Reshaping a nanobody against a bacterial DUF4936 protein

The starting design is a 113-residue nanobody that sits against the helices and adjoining loops of a bacterial DUF4936 domain-containing protein. All structures and effects on binding described here are computed, and none has been tested by experiment.

The target sequence: MPDSDTSLTSRGQKTAFIWYHADAQLIDVLQTWVGQMGQTLNIPSRLMVRSQPERTTFMEIYEASGSIGLEDILESIERNAAKQPWFAQLQSSRKAEIFVEVQAQATPSAS

The starting nanobody: QVQLQESGGGLVQAGGSLRLSCAASGNIGSLPAVGWYRQAPGKEREFVAAIYRRGNTNYADSVKGRFTISRDNAKNTVYLQMNSLKPEDTAVYYCASDLLEYWGQGTQVTVSS

Predicted complex (target, then binder):
Amino acid sequence: MPDSDTSLTSRGQKTAFIWYHADAQLIDVLQTWVGQMGQTLNIPSRLMVRSQPERTTFMEIYEASGSIGLEDILESIERNAAKQPWFAQLQSSRKAEIFVEVQAQATPSAS
Amino acid sequence: QVQLQESGGGLVQAGGSLRLSCAASGNIGSLPAVGWYRQAPGKEREFVAAIYRRGNTNYADSVKGRFTISRDNAKNTVYLQMNSLKPEDTAVYYCASDLLEYWGQGTQVTVSS
């Protein structure tokens, strides 16, 4: 359940993950797209890919420090993606999720 | 659809201050983001600052601590307060919403030494 509430982790890193399926021939154009979005948004960005025999999966990753409104940024990314020449070549919808990093020491065992 | 209009540019000496305004034709508080970008002669357009629907802000490193973005929903206006101006801040400044979808015409800021 993605949540933009910052009361528990207001300074924690938020990361947006956008994943979808597309032909591997799109690697270069999607990498350029993600880089341009990171520059325009002033946030770190990267593209990851997983190749399987039946399909290729892409994951766009956008990272923000706790004060940045990544949910609102994500809305703008998706509107811009819908205008791109590669958009019609995707083999699935784009699925977007935002996660907040959980601190490693939050629940130590009492045994 | 929201239209944006920039104002407040001008000539100012280094170390001085200037406040830019971005007036919106619609409810500016409903936009996911409103930002300022700038383009100096012979250079690429670069991000300056953004304010998001929830009130969070984002600044380029080159302007952090000197510039402040703010929003007045009652006036449908976003402001960029620019303090401690440097000659390298000289550029045409553009207000944009949805991160690049709606753009104003730009306002010139010139910082003389």
């Amino acid at each position: 359940m993605p949540d933009s509430d910052t009361s528990l982790t207001s300074r924690g890193q938020k990361t947006a993950f956008i994943w979808y399926h597309a032909d591997a021939q799109l690697i270069d154009v999607l990498q350029t797209w993600v880089g341009q979005m990171g520059q325009t948004l002033n946030i770190p960005s990267r593209l990851m890919v997983r190749s399987q025999p039946e399909r290729t999966t892409f994951m766009e990753i956008y990272e923000a420090s706790g004060s940045i409104g990544l949910e609102d940024i994500l809305e703008s990314i998706e509107r811009n993606a819908a205008k791109q020449p590669w958009f019609a070549q995707l083999q699935s919808s784009r699925k977007a999720e935002i996660f907040v990093e959980v601190q490693a020491q939050a629940t130590p065992s009492a045994s | 659809q929201v239209q944006l209009q920039e104002s407040g540019g001008g000539l100012v000496q280094a170390g001085g201050s200037l406040r830019l305004s971005c007036a919106a034709s619609g409810n500016i508080g409903s936009l996911p983001a409103v930002g300022w970008y700038r383009q100096a002669p012979g250079k690429e357009r670069e991000f300056v600052a953004a304010i998001y629907r929830r009130g969070n802000t984002n600044y380029a490193d080159s302007v952090k601590g000197r510039f402040t973005i703010s929003r007045d929903n009652a006036k449908n206006t976003v402001y960029l307060q620019m303090n401690s101006l440097k000659p390298e801040d000289t550029a045409v400044y553009y207000c944009a919403s949805d991160l690049l979808e709606y753009w104003g015409q730009g306002t010139q800021v010139t910082v003389s030494s």

Residues are numbered sequentially along each chain, not by an antibody scheme. All three binding loops, or CDRs, take part. In CDR1, Pro32 rests on the target's Asp72 and Glu75. In CDR2, Tyr52 lies against target residues including Ile68 and Ile73, while Arg53 and Arg54 form salt bridges to Asp72. In CDR3, Leu99 meets the target's Leu41 and Ser76, and Glu101 pairs with its Lys83.

The first variant changes proline 32 to serine, tyrosine 52 to phenylalanine and asparagine 56 to serine, which produces far tighter predicted binding. Ser32 hydrogen bonds to the target's Ser76. Phe52, lacking tyrosine's hydroxyl, trades target Ile68 and Gly69 for Leu41 and Ser76, suggesting a better hydrophobic fit. Position 56 leaves the backbone of target Ser67 and bonds to Asp72 through both side chain and backbone. Hydrogen bonds to target Asn42 are lost. No single substitution can take the credit, and all three carry forward.

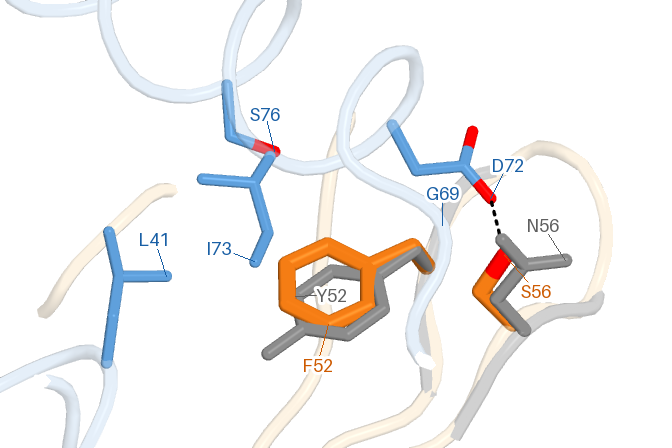
Tyrosine 52 to phenylalanine and asparagine 56 to serine, with the old binder laid onto the new pose: old side chains gray, new ones orange, and target residues including Leu41, Asp72 and Ile73 blue. Only one of the repeated predictions is pictured each time, with dashes for its possible hydrogen bonds; only those that persist from model to model count as bonds in the text.

With arginine 53 to tyrosine, leucine 99 to tyrosine and leucine 100 to serine, the nanobody is predicted to bind far more loosely than the best design so far. Before, Arg53 pairs with target Glu75, Leu100 touches Thr40, and Leu99 nestles among Met37, Thr40, Leu41, Ser76 and Asn80. Tyrosine may be too bulky for that last site, but the variant cannot be placed reliably, so its contacts are unknown.

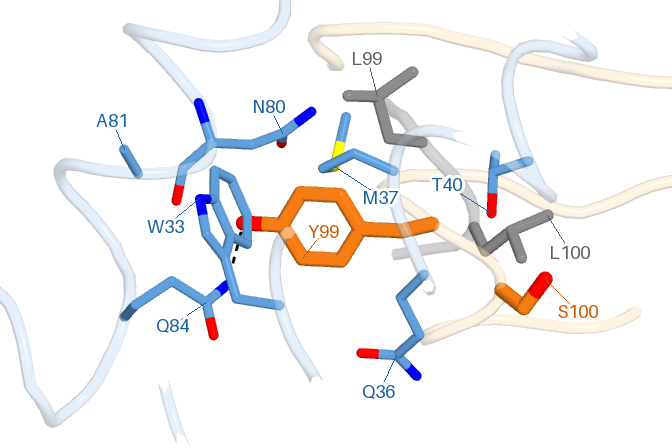
Leucine 99 to tyrosine and leucine 100 to serine, near target Met37, Thr40 and Asn80.

The expected outcome of serine 32 to proline with serine 56 to lysine is a large loss in binding. The hydrogen bonds from these serines to target Ser76 and Asp72 disappear, and Lys56 lies along the target loop from Ser67 to Gly69 instead of pairing with the aspartate. The binder's Phe52 also loses touch with target Leu41 and Ser76. Both serines stay.

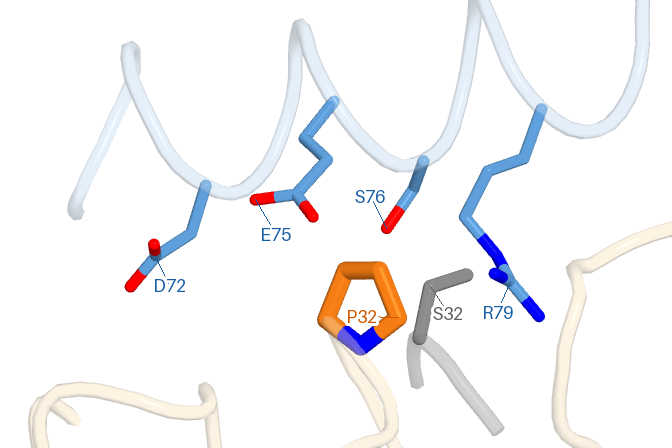
Serine 32 to proline, beside target Glu75, Ser76 and Arg79.

Changing alanine 33 to aspartate stabilizes the modelled complex. Alanine only brushes the target's Ser76, whereas aspartate hydrogen bonds to it and forms a salt bridge with Arg79. The binder's Ser32 and Ser30 give up their hydrogen bonds to those same residues, so the carboxylate appears to serve this polar patch better. This becomes the best design so far.

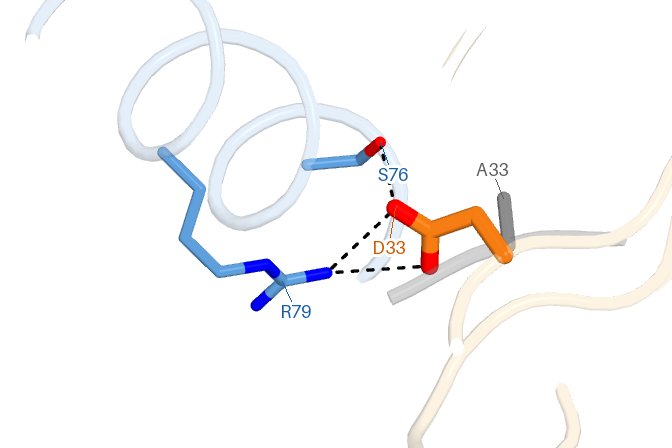
Alanine 33 to aspartate, with target Ser76 and Arg79.

With leucine 31 to isoleucine, the nanobody's predicted hold on the target is essentially unchanged. Neither side chain makes steady contact, which probably explains the indifference, although the binder's Arg53 gains a backbone hydrogen bond to target Asp72. Leucine stays.

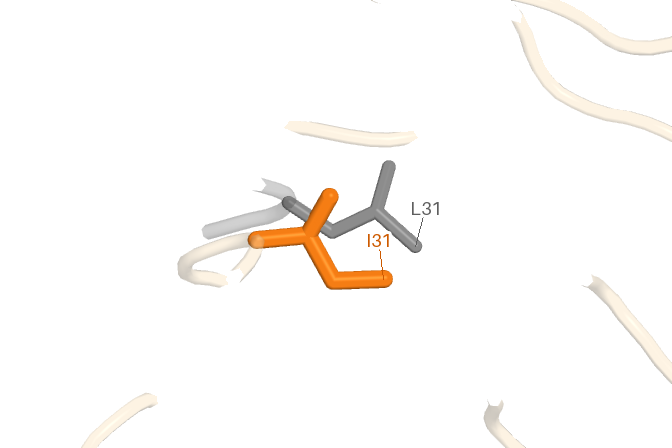
Leucine 31 to isoleucine, with no target residue close enough to draw.

The leucine 100 to asparagine variant is expected to bind about as strongly as the best design so far. Asparagine keeps leucine's contact with target Thr40 and adds a hydrogen bond to it. Such a bond may only repay the cost of stripping water from the two polar groups. The substitution is not kept.

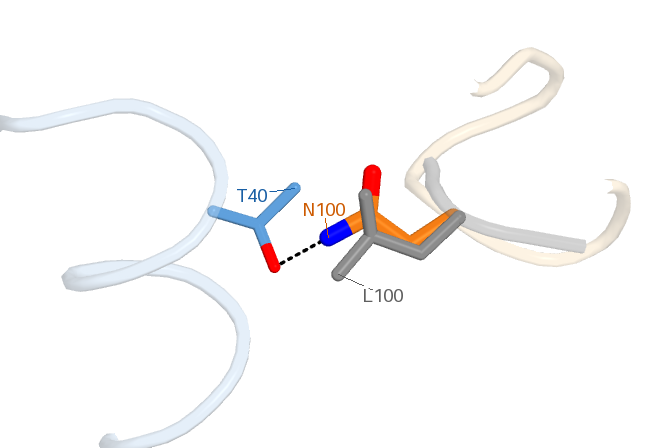
Leucine 100 to asparagine, next to target Thr40.

Changing serine 56 to glutamate produces far looser predicted binding. Serine's hydrogen bonds to target Asp72 give way to a longer side chain that touches Gly69 and puts a negative charge beside the aspartate. Lost bonds and repulsion likely outweigh the gains elsewhere, including a salt bridge from the binder's Arg54 to Asp72. Made alone, this substitution shows how sensitive position 56 is.

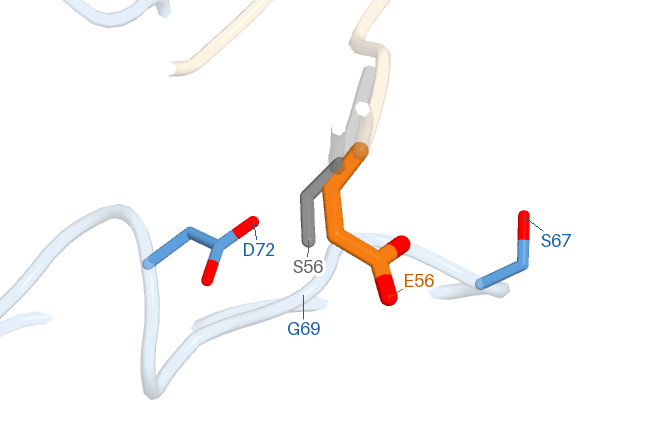
Serine 56 to glutamate, near target Ser67, Gly69 and Asp72.

A variant combining phenylalanine 52 to lysine, arginine 54 to tyrosine and asparagine 58 to threonine is predicted to bind much more loosely. It yields no trustworthy pose, leaving only the old contacts as clues. Lysine brings a charge where Phe52 meets the target's hydrophobic Leu41 and Ile73, tyrosine cannot replace Arg54's salt bridge to Glu75, and threonine may not reach the Leu41 backbone as Asn58 does. Any of these could contribute, and none is kept.

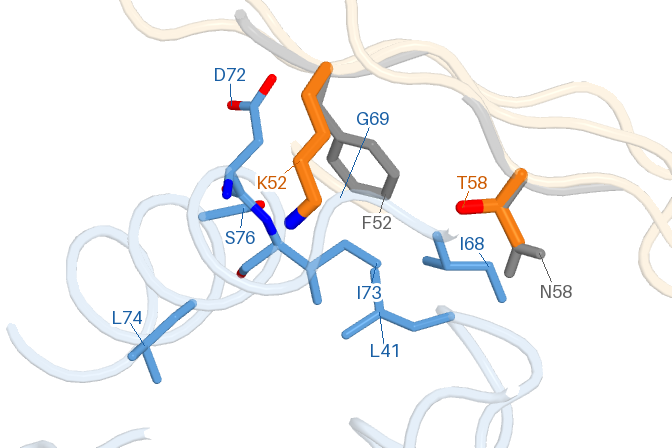
Phenylalanine 52 to lysine and asparagine 58 to threonine, laid onto the earlier design's pose near target Leu41, Ile68 and Ile73.

The computed outcome of arginine 53 to lysine with glutamate 101 to threonine is no real change in binding. Lys53 remains a positive charge near the target's Arg79. Thr101 loses the salt bridge to target Lys83, but the binder's Asp98 picks it up and adds a backbone hydrogen bond to Asn80, which may compensate. The best design so far stands.

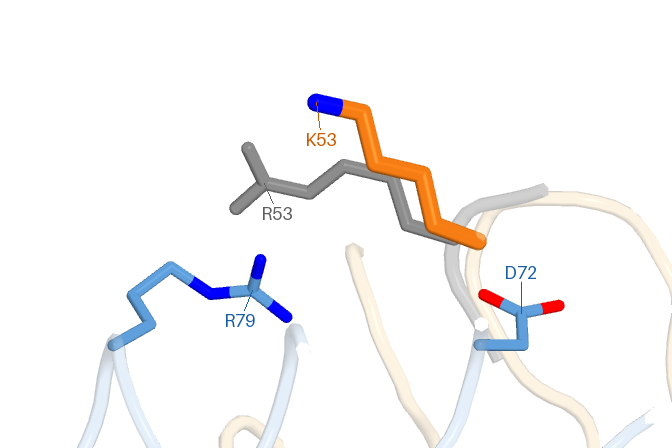
Arginine 53 to lysine, with target Asp72 and Arg79.

Changing arginine 53 to tryptophan destabilizes the modelled complex. Arginine lies against the target's Arg79 despite their like charges, while tryptophan only grazes Arg79 and Glu75. Removing an apparent repulsion does not help here, perhaps because a rigid ring fits less well than a flexible chain.

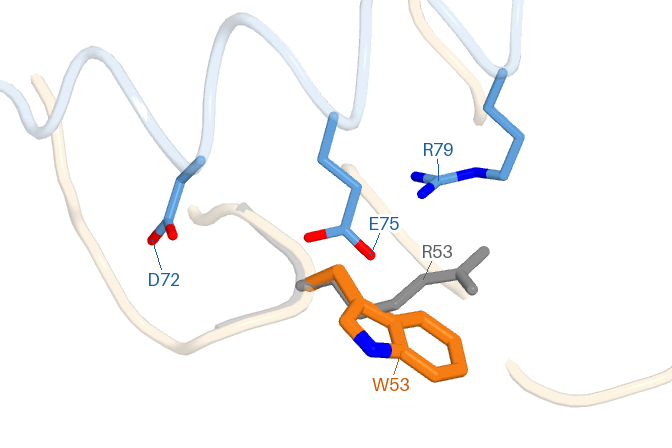
Arginine 53 to tryptophan, near target Asp72, Glu75 and Arg79.

With serine 56 to arginine, leucine 100 to phenylalanine and glutamate 101 to aspartate, the predicted hold loosens. The new contacts look attractive: Arg56 forms a salt bridge with target Asp72, Phe100 extends from Thr40 onto Gln36 and Met37, and Asp101 keeps the pairing with Lys83. Yet Ser56's hydrogen bonds to Asp72 are gone, a plausible cause that this combination cannot isolate. All three are set aside.

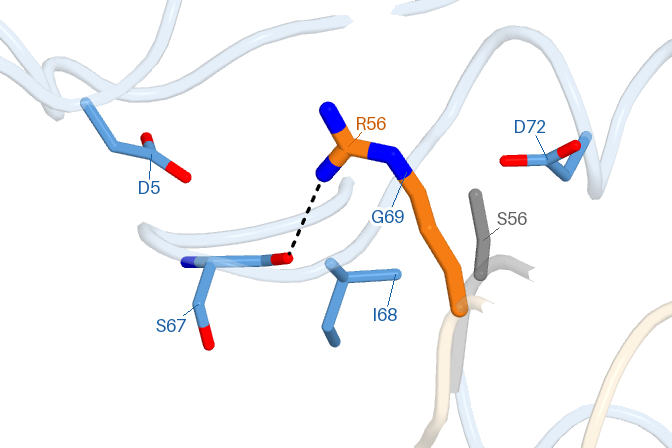
Serine 56 to arginine, near target Ile68, Gly69 and Asp72.

The serine 32 to alanine variant is predicted to bind about as strongly as the best design so far. With Asp33 present, Ser32 only skims target Arg79, and alanine settles against Ser76 and Arg79. The binder's Asp33 loses its salt bridge while its Arg53 gains one to target Glu75, possibly an even trade. Serine stays.

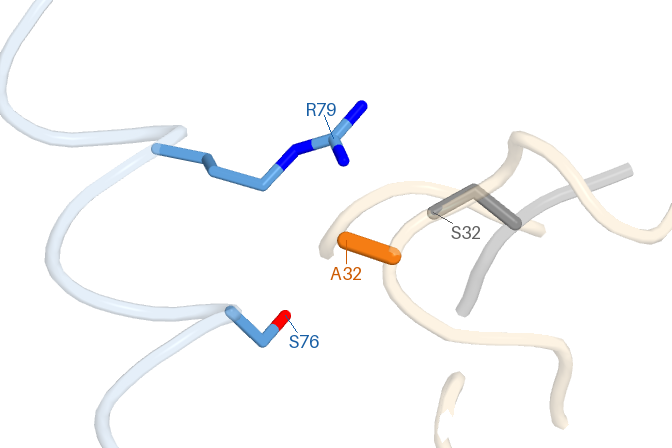
Serine 32 to alanine, beside target Ser76 and Arg79.

Changing threonine 57 to tyrosine produces roughly equivalent predicted binding. Threonine has no lasting contact with the target, and the much larger tyrosine only just reaches its Ile68. The position seems peripheral, and threonine remains.

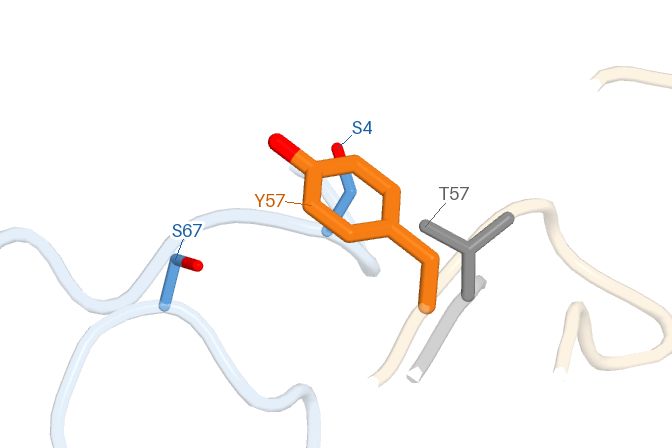
Threonine 57 to tyrosine, with target Ser4 and Ser67.

With aspartate 33 to tyrosine, arginine 54 to lysine and tyrosine 59 to arginine, the nanobody is expected to bind more loosely. Tyr33 abandons target Ser76 and Arg79 for Thr40 and Leu41. Lys54 still touches target Asp72 but loses the backbone hydrogen bond to it and the salt bridge to Glu75, and position 59 loses a faint contact with Asn42. The binder's Ser30 and Ser32 regain hydrogen bonds, apparently without making up the difference.

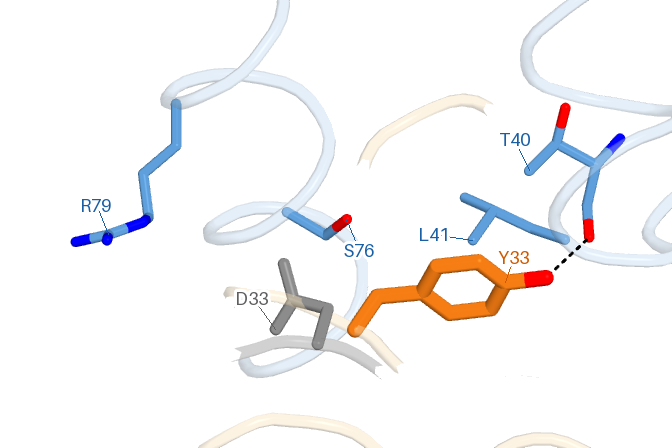
Aspartate 33 to tyrosine, among target Thr40, Leu41, Ser76 and Arg79.

The predicted outcome of aspartate 33 to histidine, arginine 53 to tyrosine and tyrosine 59 to histidine is a loss in binding. Aspartate's bonds to target Ser76 and Arg79 give way to glancing contacts with Leu41 and Ser76. Tyr53 leaves target Arg79 and hardly reaches Glu75, and His59 has no steady partner. The earlier single substitutions make both 33 and 53 reasonable suspects. Nothing carries forward.

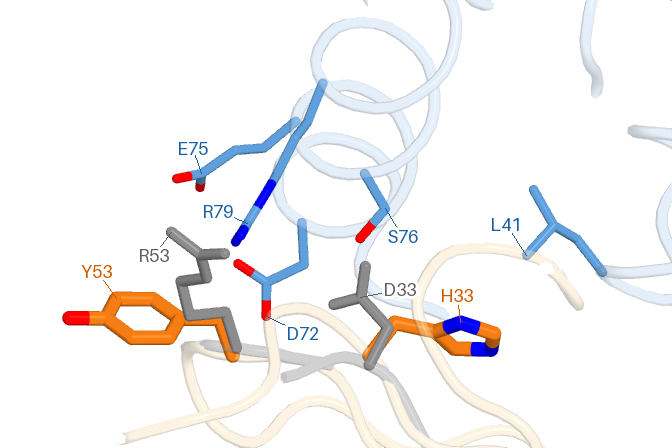
Aspartate 33 to histidine and arginine 53 to tyrosine, near target Glu75, Ser76 and Arg79.

Changing glycine 29 to serine together with leucine 100 to glycine stabilizes the modelled complex. Position 29 makes no steady contact before or after, and Gly100 gives up leucine's contact with target Thr40, so the local contacts do not explain the gain. Backbone hydrogen bonds appear from the binder's Arg53 to target Asp72 and from its Asp98 to target Asn80, suggesting that the loops settle differently. Both substitutions are kept, with their separate effects unknown.

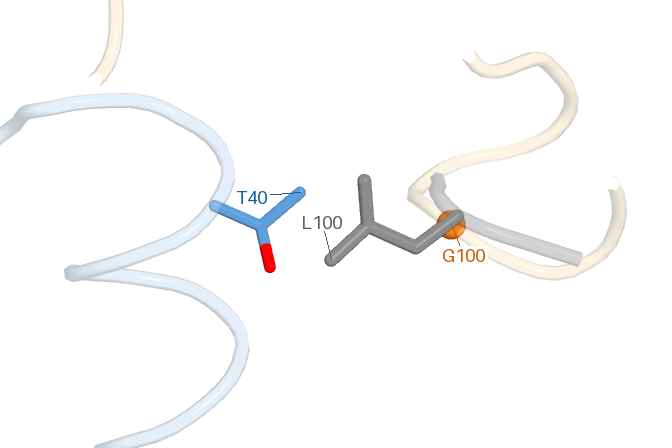
Leucine 100 to glycine, beside target Thr40.

That variant is the best overall and is predicted to bind far better than the start. It carries Ser29, Ser32, Asp33, Phe52, Ser56 and Gly100, and its interface is modelled with confidence.

The final nanobody: QVQLQESGGGLVQAGGSLRLSCAASGNISSLSDVGWYRQAPGKEREFVAAIFRRGSTNYADSVKGRFTISRDNAKNTVYLQMNSLKPEDTAVYYCASDLGEYWGQGTQVTVSS

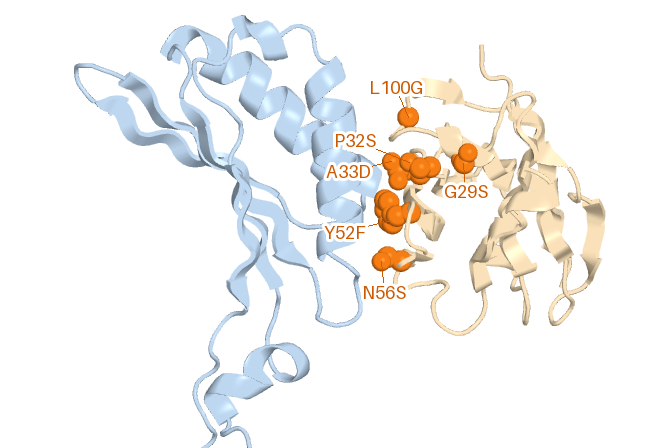
The whole final complex, with the target pale blue, the binder pale orange and side chains that differ from the start as orange spheres.

The predictions favor a binder that surrounds the target's Asp72 with hydrogen bonds, using the backbone of CDR2 residues 53 to 56 and a small serine side chain at 56. Beside this polar center, the favored design sets hydrophobic Phe52 against target Leu41 and Ile73, and Leu99 against Met37 and Leu41, though neither position is tested alone. Aspartate at 33 suits the target's Ser76 and Arg79, and Arg54 complements its Glu75. The binder's Tyr37, Phe47 and Asn58 support the interface along target residues 40 to 42.

The predictions tolerate the modest changes at binder positions 31 and 101, alanine at 32, lysine at 53 and tyrosine at 57, and position 100 needs no large side chain. They disfavor glutamate at 56 and tryptophan at 53. On the weaker evidence of combined substitutions, they also argue against long positive side chains at 56, rings at 33, a charge at 52 and extra bulk at 99.